# Side-chain swaps in a nanobody directed at an ASCH domain-containing protein

The target was an ASCH domain-containing protein from *Schleiferilactobacillus*.

Target sequence: MQEWQLHLYQDQFDLLKAGTKTVEIRLRNSDIDKVQPMDIIHFVPAPEDGKHEVAAVVTDINTFDTFEQGLRHFPPTAVGSPAGTSVADMVQAMYKIYTPEQEAMKGVVFFTVNRIMSN

Starting nanobody, numbered sequentially along the chain: QVQLVETGGGLVQPGGSLKLSCAASGSLSSFNTVGWYRQAPGKQRELVATMLNDGRIYSEDSVKGRFTISRDNAKNTVYLQMNSLKPEDTAVYYCNALDIREGDRQYWGQGTQVTVSS

The two are predicted to dock like this:
Amino acid sequence: MQEWQLHLYQDQFDLLKAGTKTVEIRLRNSDIDKVQPMDIIHFVPAPEDGKHEVAAVVTDINTFDTFEQGLRHFPPTAVGSPAGTSVADMVQAMYKIYTPEQEAMKGVVFFTVNRIMSN
Amino acid sequence: QVQLVETGGGLVQPGGSLKLSCAASGSLSSFNTVGWYRQAPGKQRELVATMLNDGRIYSEDSVKGRFTISRDNAKNTVYLQMNSLKPEDTAVYYCNALDIREGDRQYWGQGTQVTVSS
Repeated sequence: MQEWQLHLYQDQFDLLKAGTKTVEIRLRNSDIDKVQPMDIIHFVPAPEDGKHEVAAVVTDINTFDTFEQGLRHFPPTAVGSPAGTSVADMVQAMYKIYTPEQEAMKGVVFFTVNRIMSN
Repeated sequence: QVQLVETGGGLVQPGGSLKLSCAASGSLSSFNTVGWYRQAPGKQRELVATMLNDGRIYSEDSVKGRFTISRDNAKNTVYLQMNSLKPEDTAVYYCNALDIREGDRQYWGQGTQVTVSS
């Protein structure tokens, strides 16, 4: 079991904390490919406030060649999009963060996570 | 790979002003956030002001109206204009950049000291 840290924009962090978002999407690379089921990811807001994090256990890992392929496998709310958001609109949102060239070179990974609630 | 270098710190009297600069060795447009944190002795590092790549700005309430973040993309430099400085603003100020796209990498400068004292 290893522990990792990933940043989320504040709106996505809030959705993860609420339990609405359960799937995080990243480009593959040699470091992110080391994440395994049962690993813990400490999600922190971007920008960091030094005060808040949500720890989550990785329960499933799915890789795809494209965001579109992956986004068809999950309801929009699981990936942090409003209910009813089309796959095309979600793909456009991903391209505000990533480029189609990065997608084509690296492929994508979807981490299904279960947040660890603190009392 | 990315280096951040802060300048512009110093000693200033209460009510005074300083402008901090952070020069980046890479393109500022490649970062999801760029901004400023500060750490006073014996305290944890705290956010001061940050700018998202879409232009949105976050500032801590205690500095709103007094501190302004800005950037010059041609110079790959982010600025913090600090006005109406108070003794409680005394800290080391750090430039920070975050790149979520390439492995979720965070970069910190070495810091510049700001001291507000009579």

All structures and binding outcomes described here were predicted computationally, and none was measured.

## Trial 1

Under L52T, R101Y and E102D, predicted affinity fell below that of the starting design, which remained the reference (the best design so far). Binder Leu52 had rested against target Tyr9, and Arg101 against target Ile97 and Tyr98. Binder Glu102 had hydrogen-bonded to target Gln102 and paired with target Lys106. The variant could not be placed reliably, so which of these contacts suffered was unknown.

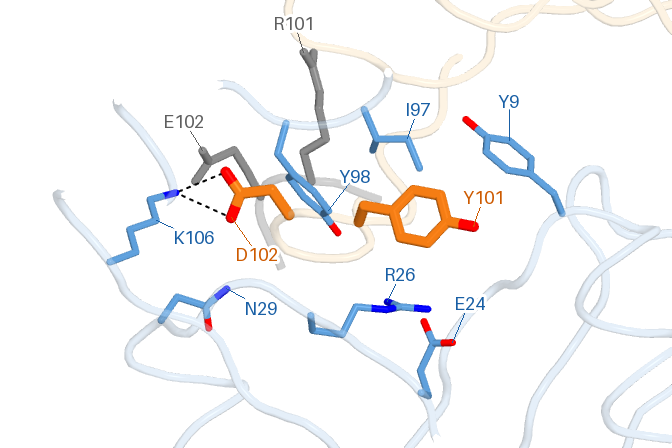
R101Y and E102D with target Ile97, Tyr98 and Lys106, showing old side chains in gray, new ones in orange and target residues in blue. In every panel, a dashed line is a polar contact in that particular model; the description keeps to bonds found in a majority of the models.

## Trial 2

When L98S, R101V and E102W were introduced into the reference, predicted binding declined sharply, and no dependable pose emerged. Serine offered little of the nonpolar surface that binder Leu98 had laid against target His7. Valine shortened the reach of position 101, while tryptophan put a bulky ring in a polar site. Any of these could have contributed.

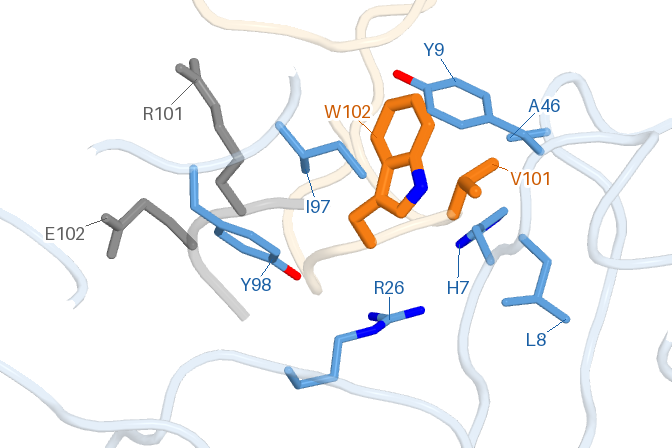
E102W and R101V, overlaid on the earlier design's pose, with target Arg26, Ile97 and Tyr98.

## Trial 3

L98K, I100M and D104N together were a large predicted loss for binding, leaving the pose uncertain. All the replaced CDR3 residues had contacted target His7. Binder Asp104 had hydrogen-bonded to its backbone and side chain, packed against target Leu6 and formed a salt bridge with target Arg26. Asparagine lacks the charge for that bridge, though the altered hydrophobic residues may also have mattered.

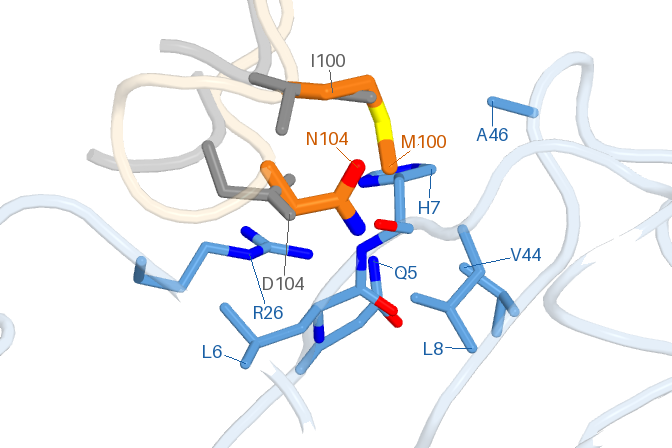
D104N and I100M, overlaid on the earlier design's pose, with target Leu6, His7 and Arg26.

## Trial 4

Carrying N53S and L98F, the binder was predicted to interact far more weakly than the reference. Asn53 in CDR2 had only grazed target Tyr9 and Lys96, whereas Leu98 had sat directly against target His7. A rigid aromatic ring may have fitted poorly there, but neither swap was tested alone and the pose was unresolved.

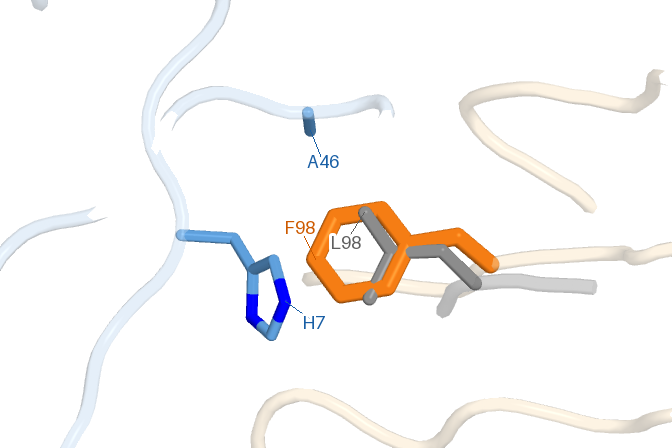
L98F with target His7 and Ala46.

## Trial 5

The L52I, N53L and L98G variant's computed affinity was seemingly much lower than the reference's, and its placement was unreliable. Glycine removed the side chain that had met target His7 and probably loosened CDR3. The CDR2 swaps changed the branching and polarity of side chains near target Tyr9, with effects that could not be separated.

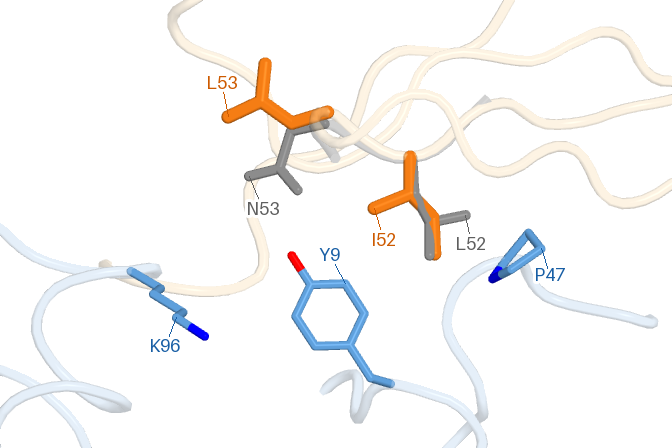
L52I and N53L, overlaid on the earlier design's pose, with target Tyr9, Pro47 and Lys96.

## Trial 6

Under N32G, Y58H and D104V, predicted affinity dropped steeply, and no trustworthy complex was obtained. Binder Asn32 in CDR1 had packed against and hydrogen-bonded to target Tyr9, while Tyr58 had made no lasting contact. Valine at 104 could reproduce neither aspartate's side-chain hydrogen bonding to target His7 nor its pairing with target Arg26, a plausible source of the loss.

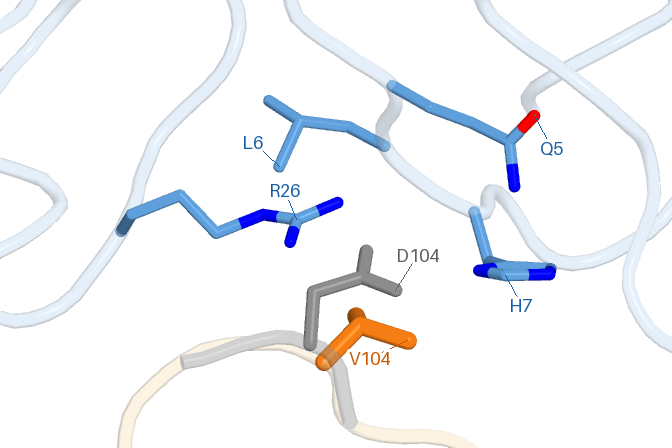
D104V, overlaid on the earlier design's pose, with target Leu6, His7 and Arg26.

## Trial 7

When I100V and G103L entered the reference, modelled binding declined greatly, and the pose was again uncertain. Valine shortened a side chain that had leaned on target His7. Binder Gly103 had merely brushed target Asn29, but glycine permits backbone turns that leucine disfavors, so the loop may have been distorted next to Asp104.

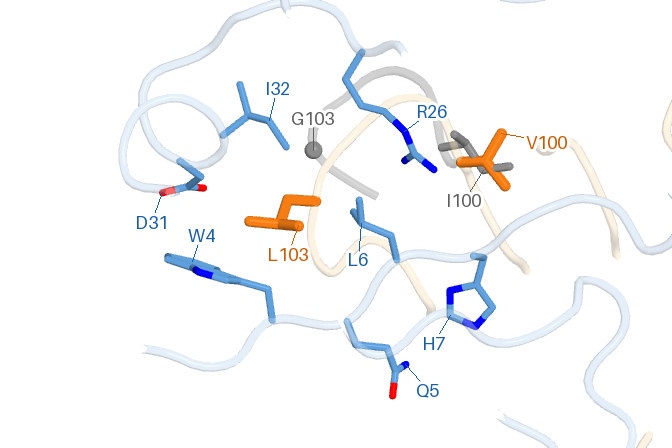
I100V and G103L with target Leu6, His7, Arg26 and Asp31.

## Trial 8

L98F, R101L and G103V amounted to a predicted loss for binding, and the starting design remained the reference. The swaps altered the residues facing target His7, Ile97 and Tyr98, and again replaced the loop's glycine. The decline was milder than in trial 4, which shared L98F, but without a dependable pose the contacts could not explain why.

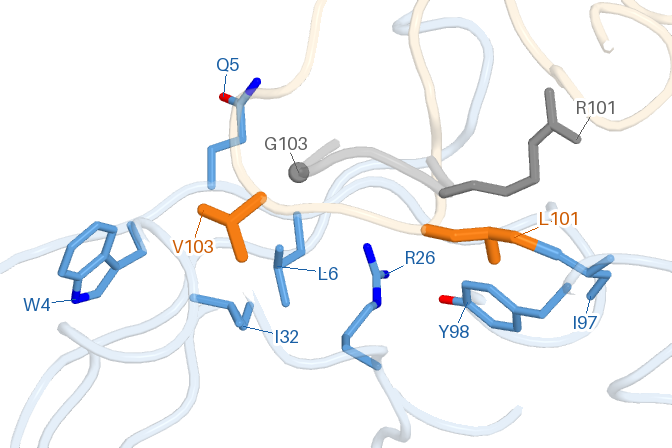
R101L and G103V with target Arg26, Ile97 and Tyr98.

## Trial 9

Carrying N32D and T33F, the binder was predicted to interact more strongly than the reference, and it became the new reference. Asp32 kept the hydrogen bond to target Tyr9. Binder Thr33 had reached only target Ala46, whereas Phe33 spanned target Tyr9, Ala46 and Pro47, and binder Ile100 now also met Tyr9. The ring plausibly filled a largely nonpolar patch, although its contribution was not isolated from that of Asp32.

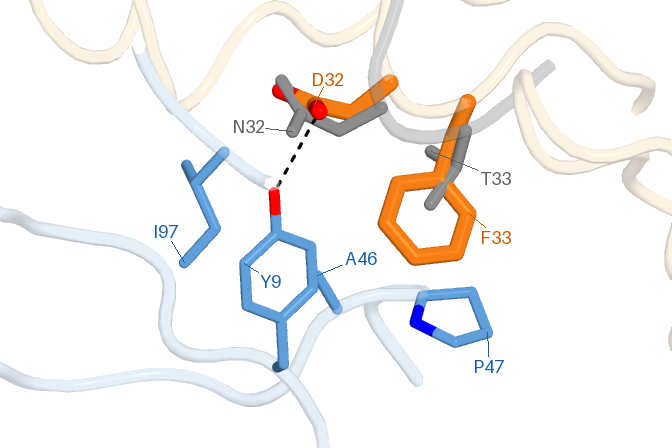
T33F and N32D with target Tyr9, Ala46 and Pro47.

## Trial 10

The T50R, Y58P and D104E variant seemingly had far lower predicted affinity than the new reference, in which binder Thr50 and Tyr58 both lay against target Pro47. Arginine added bulk and charge there, and proline removed the aromatic face. Glutamate kept the charge at 104 but may have been too long for the bonding geometry at target His7. No reliable pose was available to distinguish these possibilities.

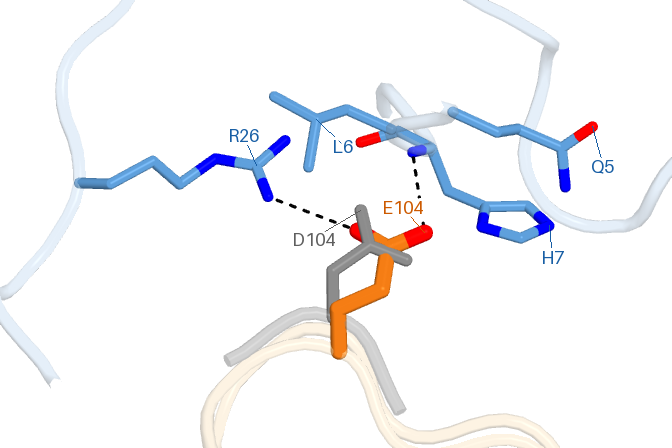
D104E with target Leu6, His7 and Arg26.

## Trial 11

Under L52D, R101K and Q106T, predicted affinity rose, and all three swaps were carried forward. Binder position 52 made no persistent contact before or after. Lys101 retained target Ile97 but not Tyr98, and Thr106 only skimmed target His7, lacking glutamine's hydrogen bond to target Glu48. Elsewhere, binder Leu98 gained target Ala46, while framework Leu47 left target Pro47. These mostly lost contacts did not readily explain the improvement.

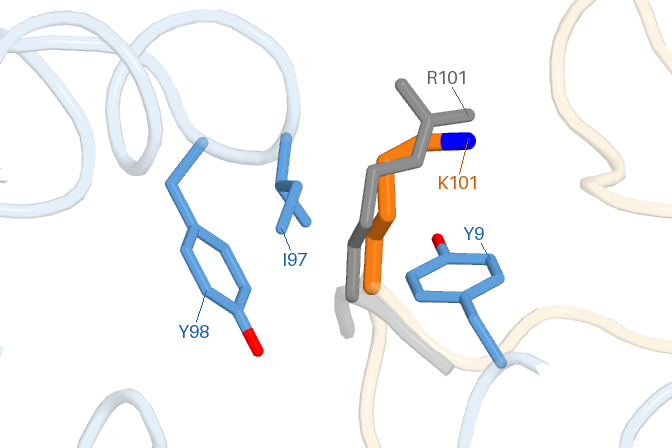
R101K with target Tyr9, Ile97 and Tyr98.

## Trial 12

When D32E, V34I and E102N were introduced, predicted binding improved, and the variant became the reference. Binder Glu32 only grazed target Tyr9, losing aspartate's hydrogen bond and packing, and position 34 stayed out of steady contact. Binder Asn102 kept the hydrogen bond to target Gln102 without the salt bridge to target Lys106, suggesting that the charge was dispensable. The pose shifted, and no new contact accounted for the gain.

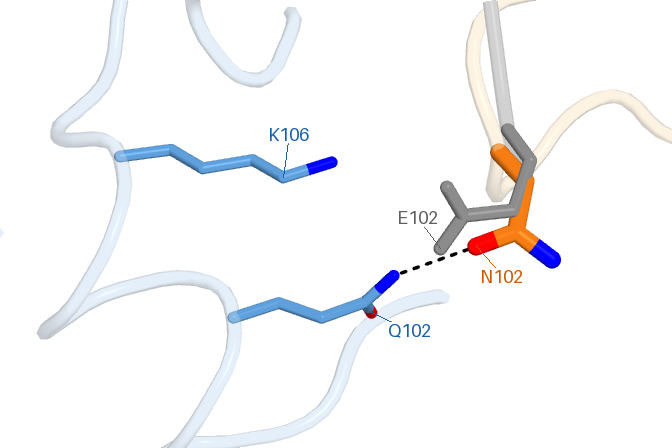
E102N with target Gln102 and Lys106.

## Trial 13

R105N and T106S together were predicted to be about neutral for binding, so the reference was kept. Binder Asn105 lost arginine's faint contact with target Asp31, while Ser106 lightly touched target Glu48 as well as His7. Although the pose moved, both positions appeared peripheral enough to tolerate these smaller polar residues.

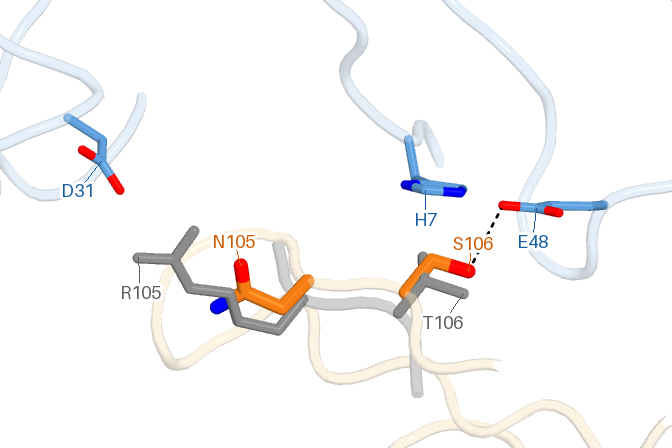
T106S and R105N with target His7, Asp31 and Glu48.

## Trial 14

Carrying E32A, Y58R and D104S, the binder formed a much weaker predicted interaction than the reference, in a shifted pose. Ala32 touched target Tyr9 as lightly as glutamate had, but Arg58 lost most of tyrosine's contact with target Pro47. Binder Ser104 preserved the hydrogen bonds to target His7 and the contact with Leu6, yet lacked the salt bridge to target Arg26. Hydrogen bonding alone may therefore have been insufficient at 104, although Arg58 was another possible cause.

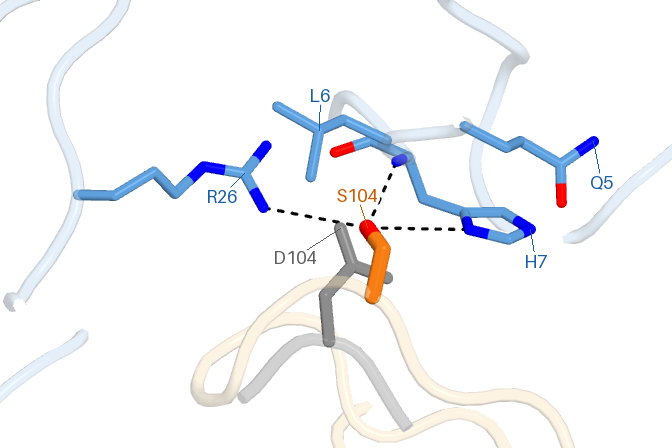
D104S with target Leu6, His7 and Arg26.

## Trial 15

The E32V and I100T variant's modelled affinity was seemingly far below the reference's. Binder position 32 remained marginal to target Tyr9. Ile100 had packed against target His7 and Tyr9, but in the displaced pose the smaller, polar Thr100 only brushed target Tyr98. Lost hydrophobic packing was the likelier explanation, consistent with the decline in the variant containing I100V.

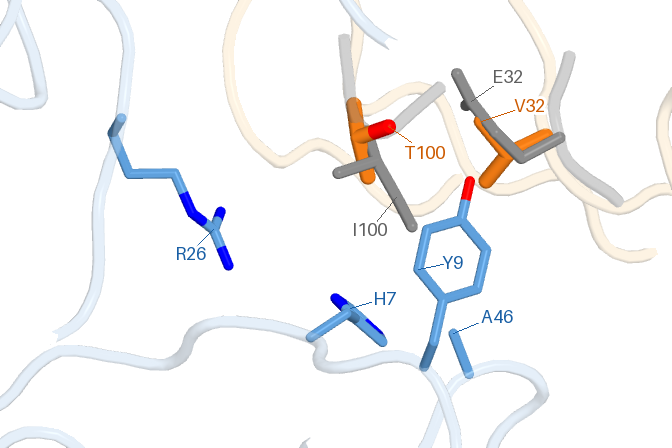
I100T and E32V with target His7 and Tyr9.

## Trial 16

Under L98Q, D104N and T106S, predicted affinity fell heavily, and the binder could not be positioned with confidence. Glutamine put a polar group where binder Leu98 had packed against target His7 and Ala46, and Asn104 again removed the charge facing target Arg26. T106S had been tolerated in trial 13, which cast suspicion on the other two swaps.

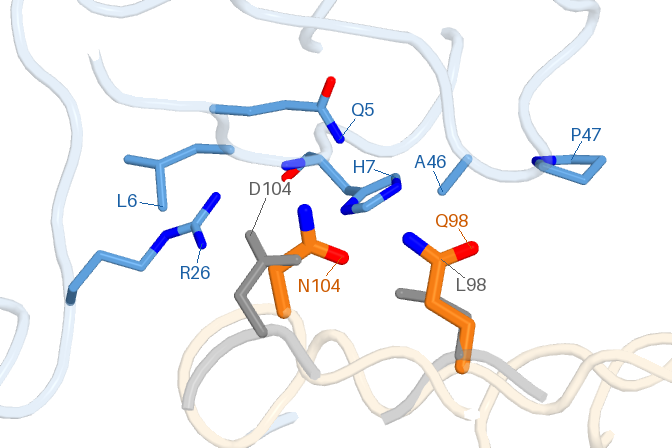
D104N and L98Q, overlaid on the earlier design's pose, with target His7, Arg26 and Ala46.

## Trial 17

When F33I, L98I and D104E were introduced, predicted binding declined severely, with no reliable pose. Isoleucine replaced the ring that had covered target Tyr9, Ala46 and Pro47, and changed the branching of the residue against target His7. Glutamate again lengthened the partner of target Arg26. Hydrophobicity and charge were broadly conserved, suggesting that shape mattered at one or more of these sites.

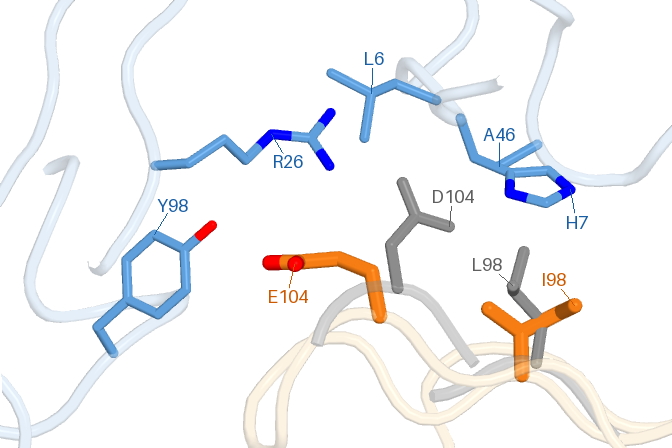
D104E and L98I, overlaid on the earlier design's pose, with target His7, Arg26 and Ala46.

## The resulting design and the target's preferences

The best design was that of trial 12, which differed from the start by D32E, T33F, V34I, L52D, R101K, E102N and Q106T. Its predicted binding was far better than the starting design's, and its interface was modelled with confidence.

Final sequence: QVQLVETGGGLVQPGGSLKLSCAASGSLSSFEFIGWYRQAPGKQRELVATMDNDGRIYSEDSVKGRFTISRDNAKNTVYLQMNSLKPEDTAVYYCNALDIKNGDRTYWGQGTQVTVSS

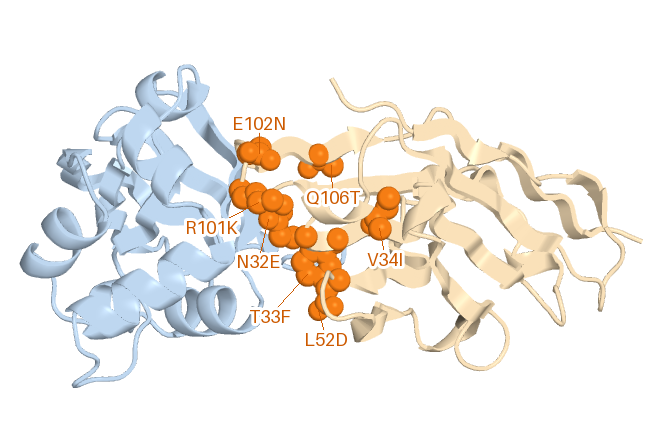
The final complex, with the target in pale blue, the binder in pale orange and side chains differing from the start as orange spheres.

Because swaps were always combined, preferences at single positions remained inferences. The predictions favored a CDR3 built around target His7, with binder Asp104 hydrogen-bonding to it and pairing with target Arg26. Binder Leu98 and Ile100 supplied hydrophobic packing on His7, extending to target Ala46 and Tyr9 respectively. They also favored an aromatic Phe33 across target Tyr9, Ala46 and Pro47. Binder Thr50 and Tyr58 lay against Pro47, framework Tyr37 hydrogen-bonded to the backbone of target Glu48, and a neutral amide at binder position 102 sufficed to engage target Gln102.

There was more latitude at binder positions 105 and 106, and the improved designs accommodated acidic residues at 32 and 52 and lysine at 101. The predictions argued against replacing Asp104, Leu98 or Ile100, even conservatively, or giving up Tyr58 or Gly103, since every variant that did so fared worse.